User: A methionine sits on a helix of my target, between a greasy patch and several charged side chains. What should a binder put around it?

The target is a response regulatory domain-containing protein from Acidobacteriota: MPAPIESATGHRCSVLVIDDDADVCEMLRVALTGDGYNVAAAANGREALMYLRSHAETCMIVLDLMLPQVDGTHFRAAQLRDRSLAWIPLVVMSGGVDAGRRARELGARRFVRKPLDLDEIRLALRHIGCSHSRPRVHAGNNPASR

The starting minibinder is: MPYSKARFFIQVFREIILGGKAPPPEQERVRRFFRRFFERLLAEGEFEGLSPEDIELLREYVE

Reply: That is the target's Met27. The binder's first helix brings Phe8, Phe9 and Val12 against it, and its second adds Phe33 and Phe34. Every structure and outcome here is computed, and none has been measured. Each round is compared with the working design, the best so far.

User: Is the F9G, E15D variant a tighter or a looser binder?

Reply: Much tighter, by prediction, so both swaps carry forward. Phe9 lay against the target's Asp23, Val24 and Met27, whereas glycine only grazes Met27. Asp15 keeps the salt bridge to the target's Arg122, adds contact with Leu118 and escapes the like charge of Asp119. Less crowding and less repulsion are both plausible causes.

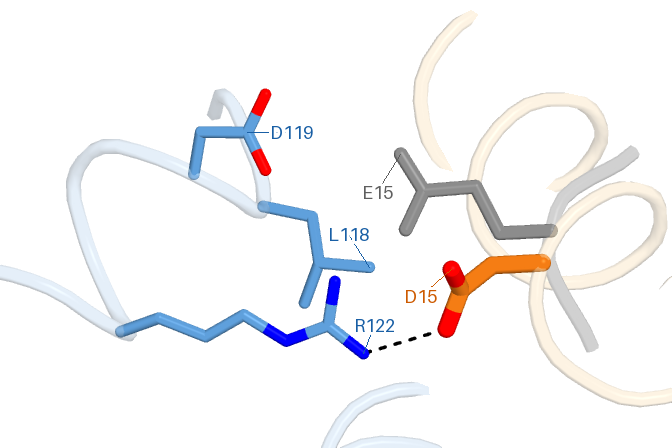
E15D near the target's Leu118, Asp119 and Arg122, with the old side chain gray, the new one orange and target residues blue. Here and below, any dashes link polar atoms that lie close in one sampled model; the discussion ignores those that don't recur across predictions.

User: What are S4L, F8M and F33E likely to do to binding?

Reply: Likely diminish it sharply. Leu4 gains contacts along the target's Lys114 to Leu116 loop. But Phe8 filled a pocket formed by the target's Met27, Leu28 and Leu116 to Leu118, reaching Ile121, and methionine misses Asp117 and Ile121. Glu33 also replaces a well-packed ring with a negative charge beside the target's Glu26.

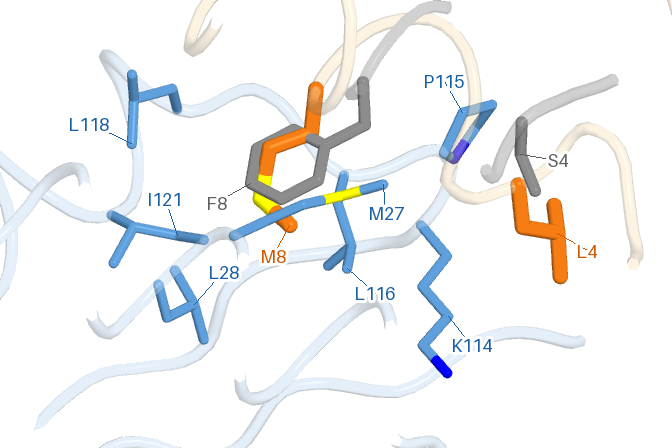
F8M and S4L with the target's Met27, Pro115, Leu116 and Ile121.

User: Does the Y3P, G9A, P25S variant retain less affinity?

Reply: No, it is predicted to hold more, and becomes the working design. Ala9 settles against the target's Met27, and alanine generally suits a helix better than glycine. Positions 3 and 25 make no lasting target contact before or after, so any contribution from them is probably indirect.

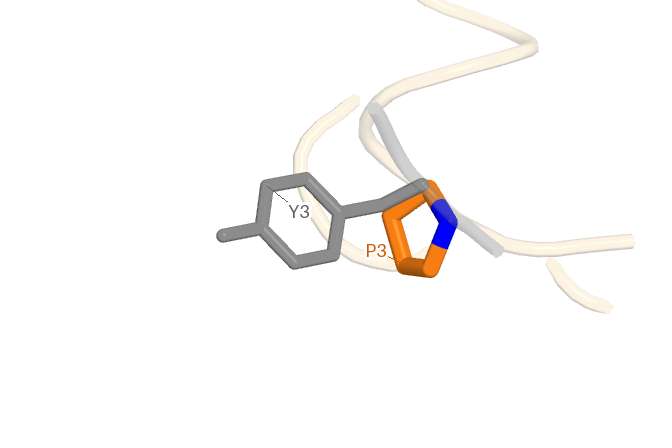
Y3P, with no target residue near enough to draw.

User: Is binding gained or reduced with F8H and D15N?

Reply: Greatly reduced, in the prediction. His8 hydrogen-bonds to the backbone of the target's Leu116 but loses the rest of the pocket, which probably suits a polar ring poorly. Asn15 trades the salt bridge with the target's Arg122 for a hydrogen bond and leaves Leu118.

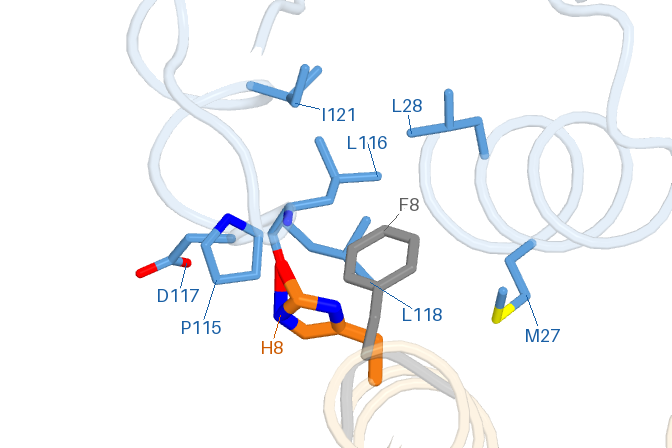
F8H among the target's Met27, Leu28, Leu116 and Leu118.

User: With D15F and R29K, would binding suffer?

Reply: No, it is expected to hold about steady, and the working design stands. Phe15 gives up the salt bridge but rests on the target's Ala31, Leu118 and Arg122, so nonpolar contact may compensate. Lys29 loses the pairing with the target's Glu26 and stays near the target's own Arg29.

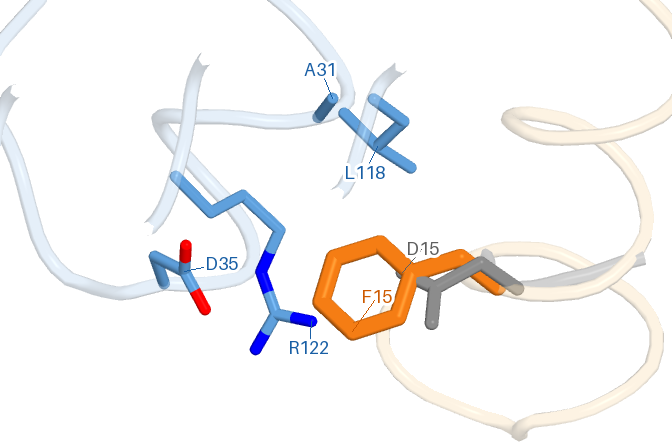
D15F beside the target's Ala31, Asp35, Leu118 and Arg122.

User: Does binding get worse or better with I16S, L58I and E63A?

Reply: Better, most likely, and all three are kept. Ile16 leaned on the target's Val30 and Ala31, while serine just brushes Val30. The binder's Val12 now meets the target's Met27 and Val30, and its Lys21 pairs with the target's Asp35, so trimming position 16 may let the binder seat differently. Positions 58 and 63 make no steady target contact, though they may contribute.

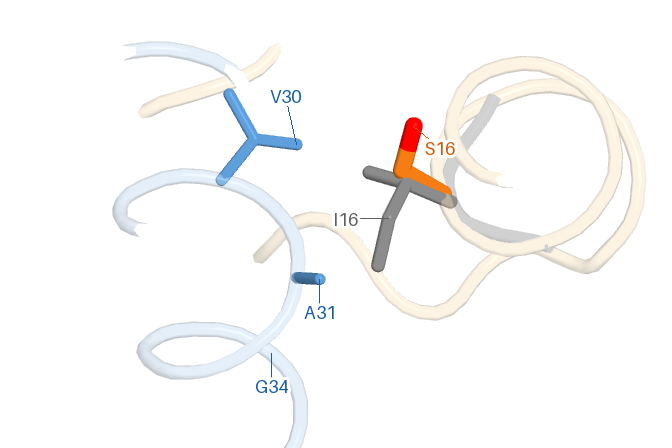
I16S next to the target's Val30, Ala31 and Gly34.

User: Do K5N, F8L and A9E make a tighter or a looser binder?

Reply: A far looser one, as modelled. Asn5 forfeits lysine's salt bridges to the target's Asp21 and Asp23. Leu8 stays in the pocket but falls short of the target's Asp117 and Ile121, and Glu9 sets a charge against nonpolar Met27. Any of these could hurt.

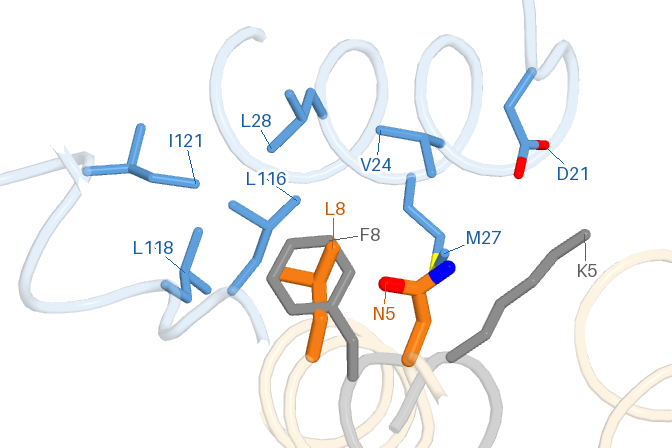
F8L and K5N with the target's Asp21, Met27, Leu116 and Ile121.

User: What should I expect from F8I and F33G?

Reply: A steep fall in predicted binding. Of the target's pocket residues, Ile8 touches only Leu116 and Leu118. Gly33 abandons the ring's contacts with the target's Asp23, Glu26 and Met27. Met27 thus loses two aromatic partners, and a new salt bridge from the binder's Arg7 to the target's Asp117 apparently cannot make up for them.

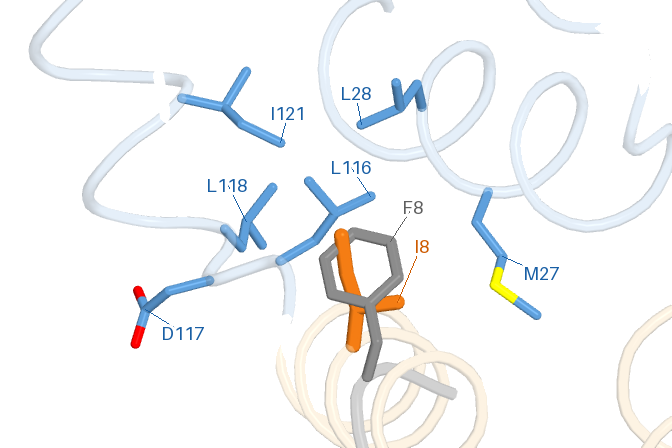
F8I amid the target's Met27, Leu28, Leu116 and Leu118.

User: Is affinity any lower with S16A and R29K?

Reply: No, computed affinity is about the same, and neither swap is kept. Alanine skims the target's Val30 just as serine did. Lys29 again drops the salt bridge to the target's Glu26, suggesting that this pairing adds little.

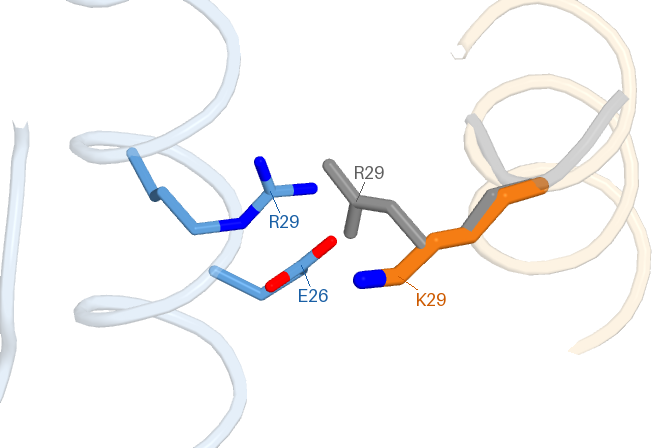
R29K facing the target's Glu26 and Arg29.

User: Do F8I, K21R and F33L gain binding or reduce it?

Reply: They are predicted to reduce it severely. Arg21 keeps the salt bridge to the target's Asp35 and adds a hydrogen bond to Gly34's backbone. However, Ile8 reaches only the target's Met27 and Leu116, and Leu33 only Glu26. Being hydrophobic seems insufficient at one or both of these positions.

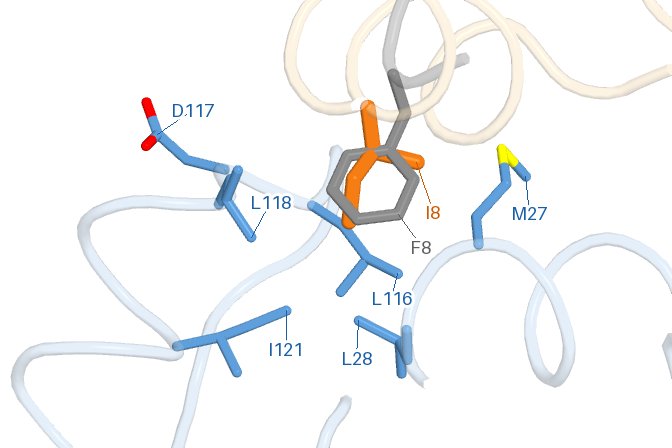
F8I with the target's Met27, Leu116 and Ile121.

User: Would binding suffer with F8V, D15K and F37L?

Reply: Yes, heavily, according to the prediction. Small Val8 retains just the target's Met27 and Leu116. Lys15 finds the target's Asp119 but now faces Arg122 with a like charge. Leu37 touches the target's Asp23 as phenylalanine did, making it the least obvious suspect.

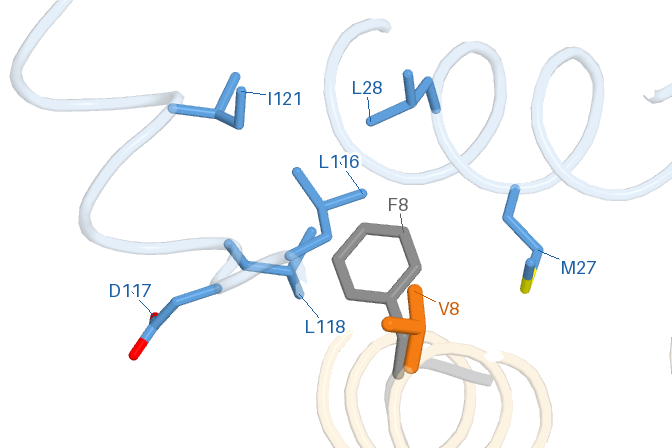
F8V surrounded by the target's Met27, Leu28, Leu116 and Leu118.

User: And V12Y with K21H, worse or better?

Reply: Much worse, most likely. Val12 sat on the target's Met27 and Val30. Tyrosine leaves Met27, spreads toward Ala31 and Leu118, and hydrogen-bonds to Ala31's backbone. The binder's Gln11 stops packing on Leu118, hinting that the ring is too bulky. His21 also loses the salt bridge with the target's Asp35.

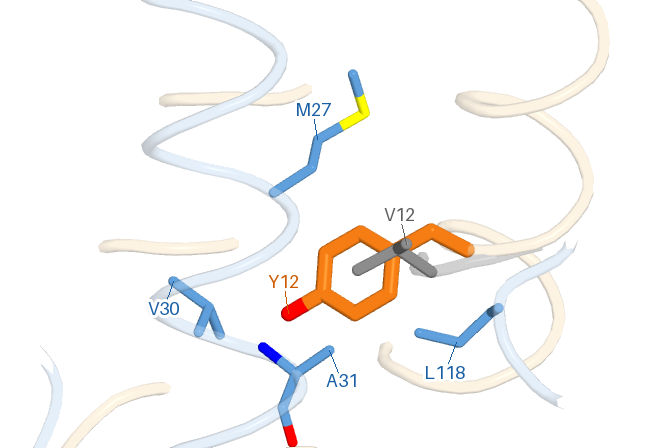
V12Y against the target's Met27, Val30, Ala31 and Leu118.

User: Is the A9G, R40Q variant tighter or looser?

Reply: Neither; predicted affinity roughly matches the working design, which stays. Gly9 has only slight contact with the target's Met27, and Gln40 loses a salt bridge to the target's Asp23. Both contacts look dispensable, which cautions against crediting Ala9 alone for the earlier gain.

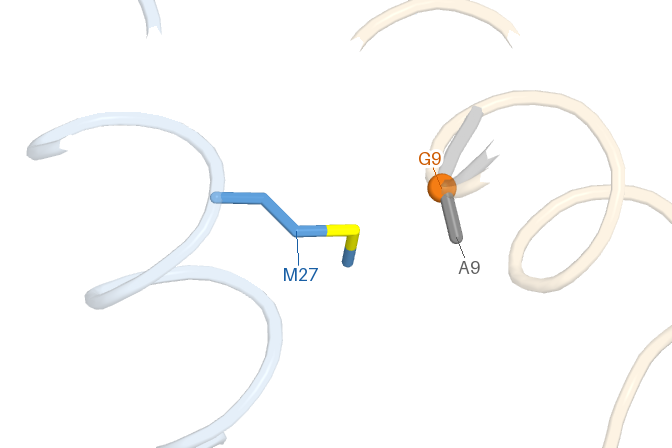
A9G beside the target's Met27.

User: What are F8M and V12A likely to do?

Reply: Likely weaken binding, plainly though not drastically. Met8 keeps much of the pocket but misses the target's Asp117 and Ile121. Ala12 only grazes the target's Met27 and Val30, where valine packed. Both swaps thin the nonpolar center, a plausible reason for the loss.

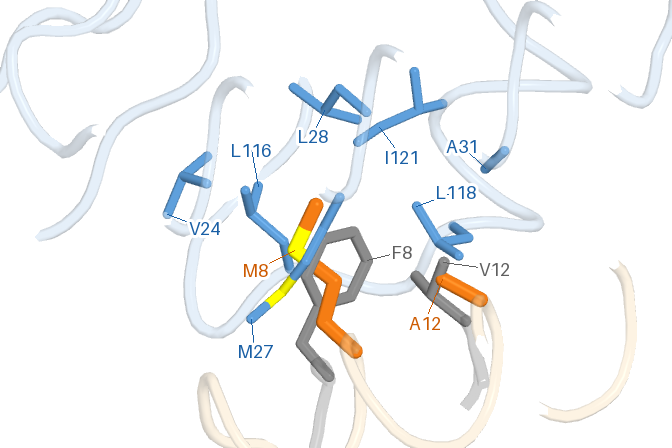
F8M and V12A with the target's Met27, Ala31, Leu118 and Ile121.

User: Does the F8M, R29D, F34L variant retain less affinity?

Reply: Yes, far less is predicted. Met8 makes the same pocket contacts as last round. Asp29 has no steady target partner, and Leu34 loses phenylalanine's touch on the target's Met27. The deeper fall may come from those two swaps, perhaps partly through the binder's own fold.

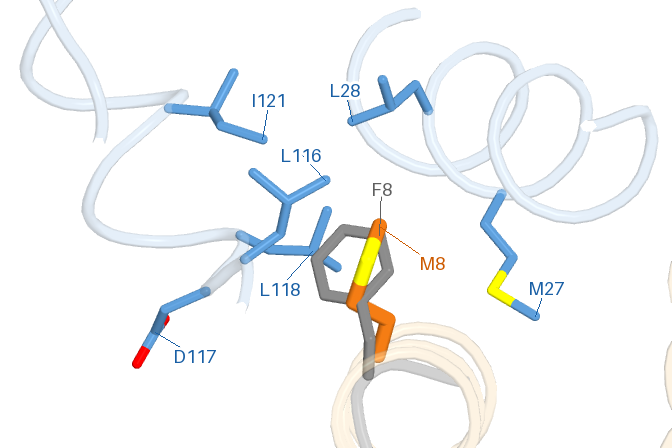
F8M among the target's Met27, Leu28, Leu116 and Leu118.

User: Is binding gained or reduced by F33L and F37E?

Reply: Strongly reduced, as computed. Leu33 keeps the target's Glu26 but lets go of Asp23 and Met27. Glu37 reaches Met27, yet puts a negative charge near the target's Asp23. Phe8 is intact, so the second helix appears to matter in its own right.

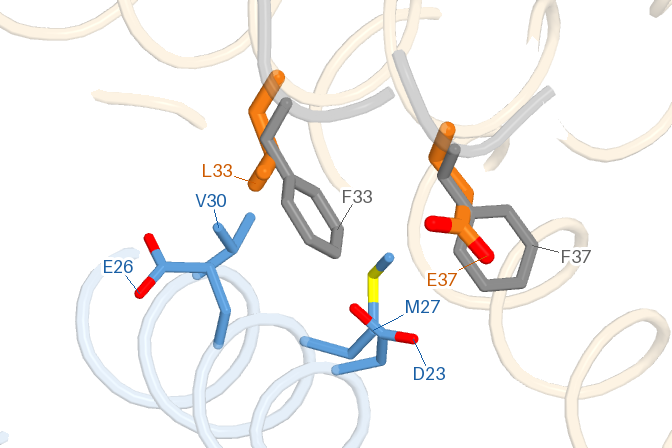
F33L and F37E near the target's Asp23, Glu26, Met27 and Val30.

User: If F33Y and F37L were made, would binding suffer?

Reply: No, it is expected to stay about level, so the working design remains. Tyr33 preserves the ring's packing on the target's Glu26 and Met27 and hydrogen-bonds to Asp23, without an evident net gain. Leu37 still contacts Asp23. An aromatic at 33 with a neutral residue at 37 seems enough.

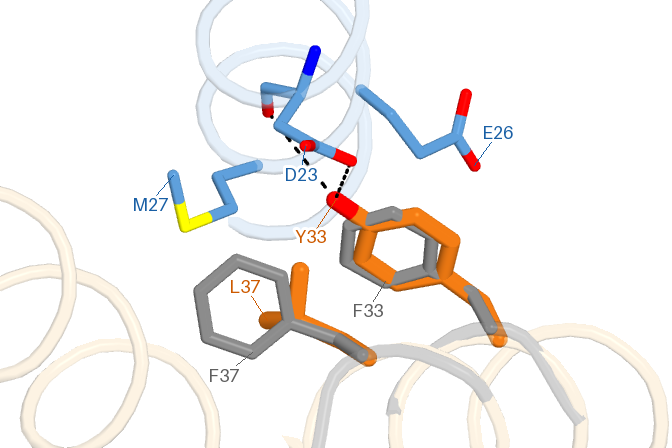
F33Y and F37L beside the target's Asp23, Glu26 and Met27.

User: Does binding get worse or better with F8L, Q11N and F34E?

Reply: Far worse, most likely. Leu8 holds only the target's Met27, Leu28 and Leu118. Asn11, shorter than glutamine, loses the hydrogen bonds to the target's Asp117 and the backbone of Leu118. Glu34 comes away from Met27. Their separate costs are unknown.

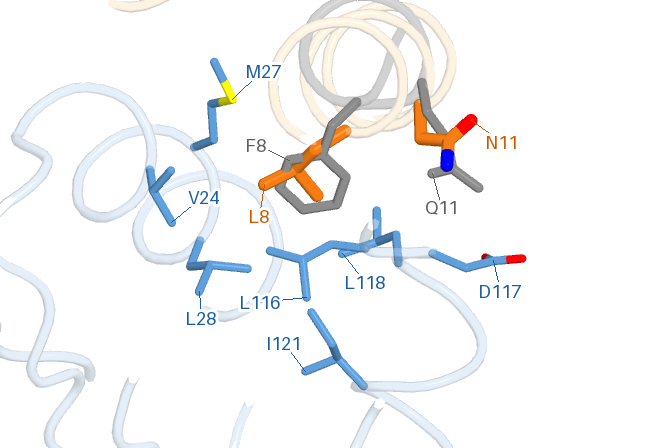
F8L and Q11N with the target's Met27, Leu116, Asp117 and Leu118.

User: Which design is best overall, and what does this target want?

Reply: The best is the working design from round six, predicted to bind far better than the start. It carries Y3P, F9A, E15D, I16S, P25S, L58I and E63A: MPPSKARFAIQVFRDSILGGKAPPSEQERVRRFFRRFFERLLAEGEFEGLSPEDIELIREYVA

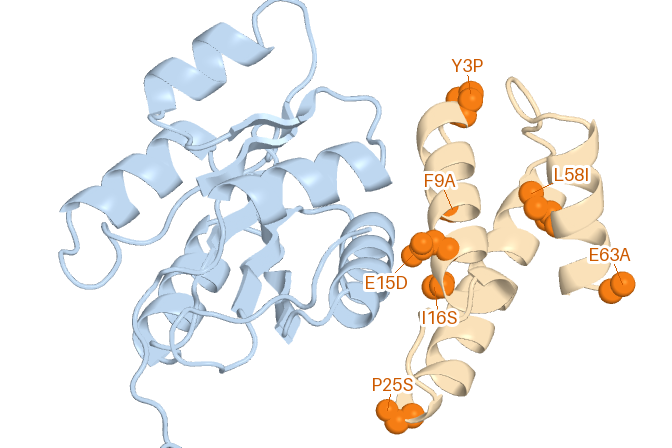
The final complex, with the target pale blue, the binder pale orange and side chains that differ from the start as orange spheres.

The predictions favor a nonpolar cluster around the target's Met27. Binder position 8 wants phenylalanine, the only residue tried that reaches the target's Ile121. Every variant replacing it fares worse, although each carries other swaps too. The favored company is valine at 12, phenylalanine or tyrosine at 33, phenylalanine at 34, and small side chains at 9 and 16.

At the rim, the favored design pairs its Lys5 with the target's Asp21 and Asp23, its Gln11 with Asp117 and Leu118, and its Lys21 with Asp35. Binder position 15 accepts aspartate or phenylalanine against the target's Arg122, while the salt bridges from binder positions 29 and 40 look optional.

The predictions argue against smaller or polar residues at binder position 8, a bulky ring at 12, a positive charge at 15, and acids at 33 or 37, where they face the target's Glu26 and Asp23.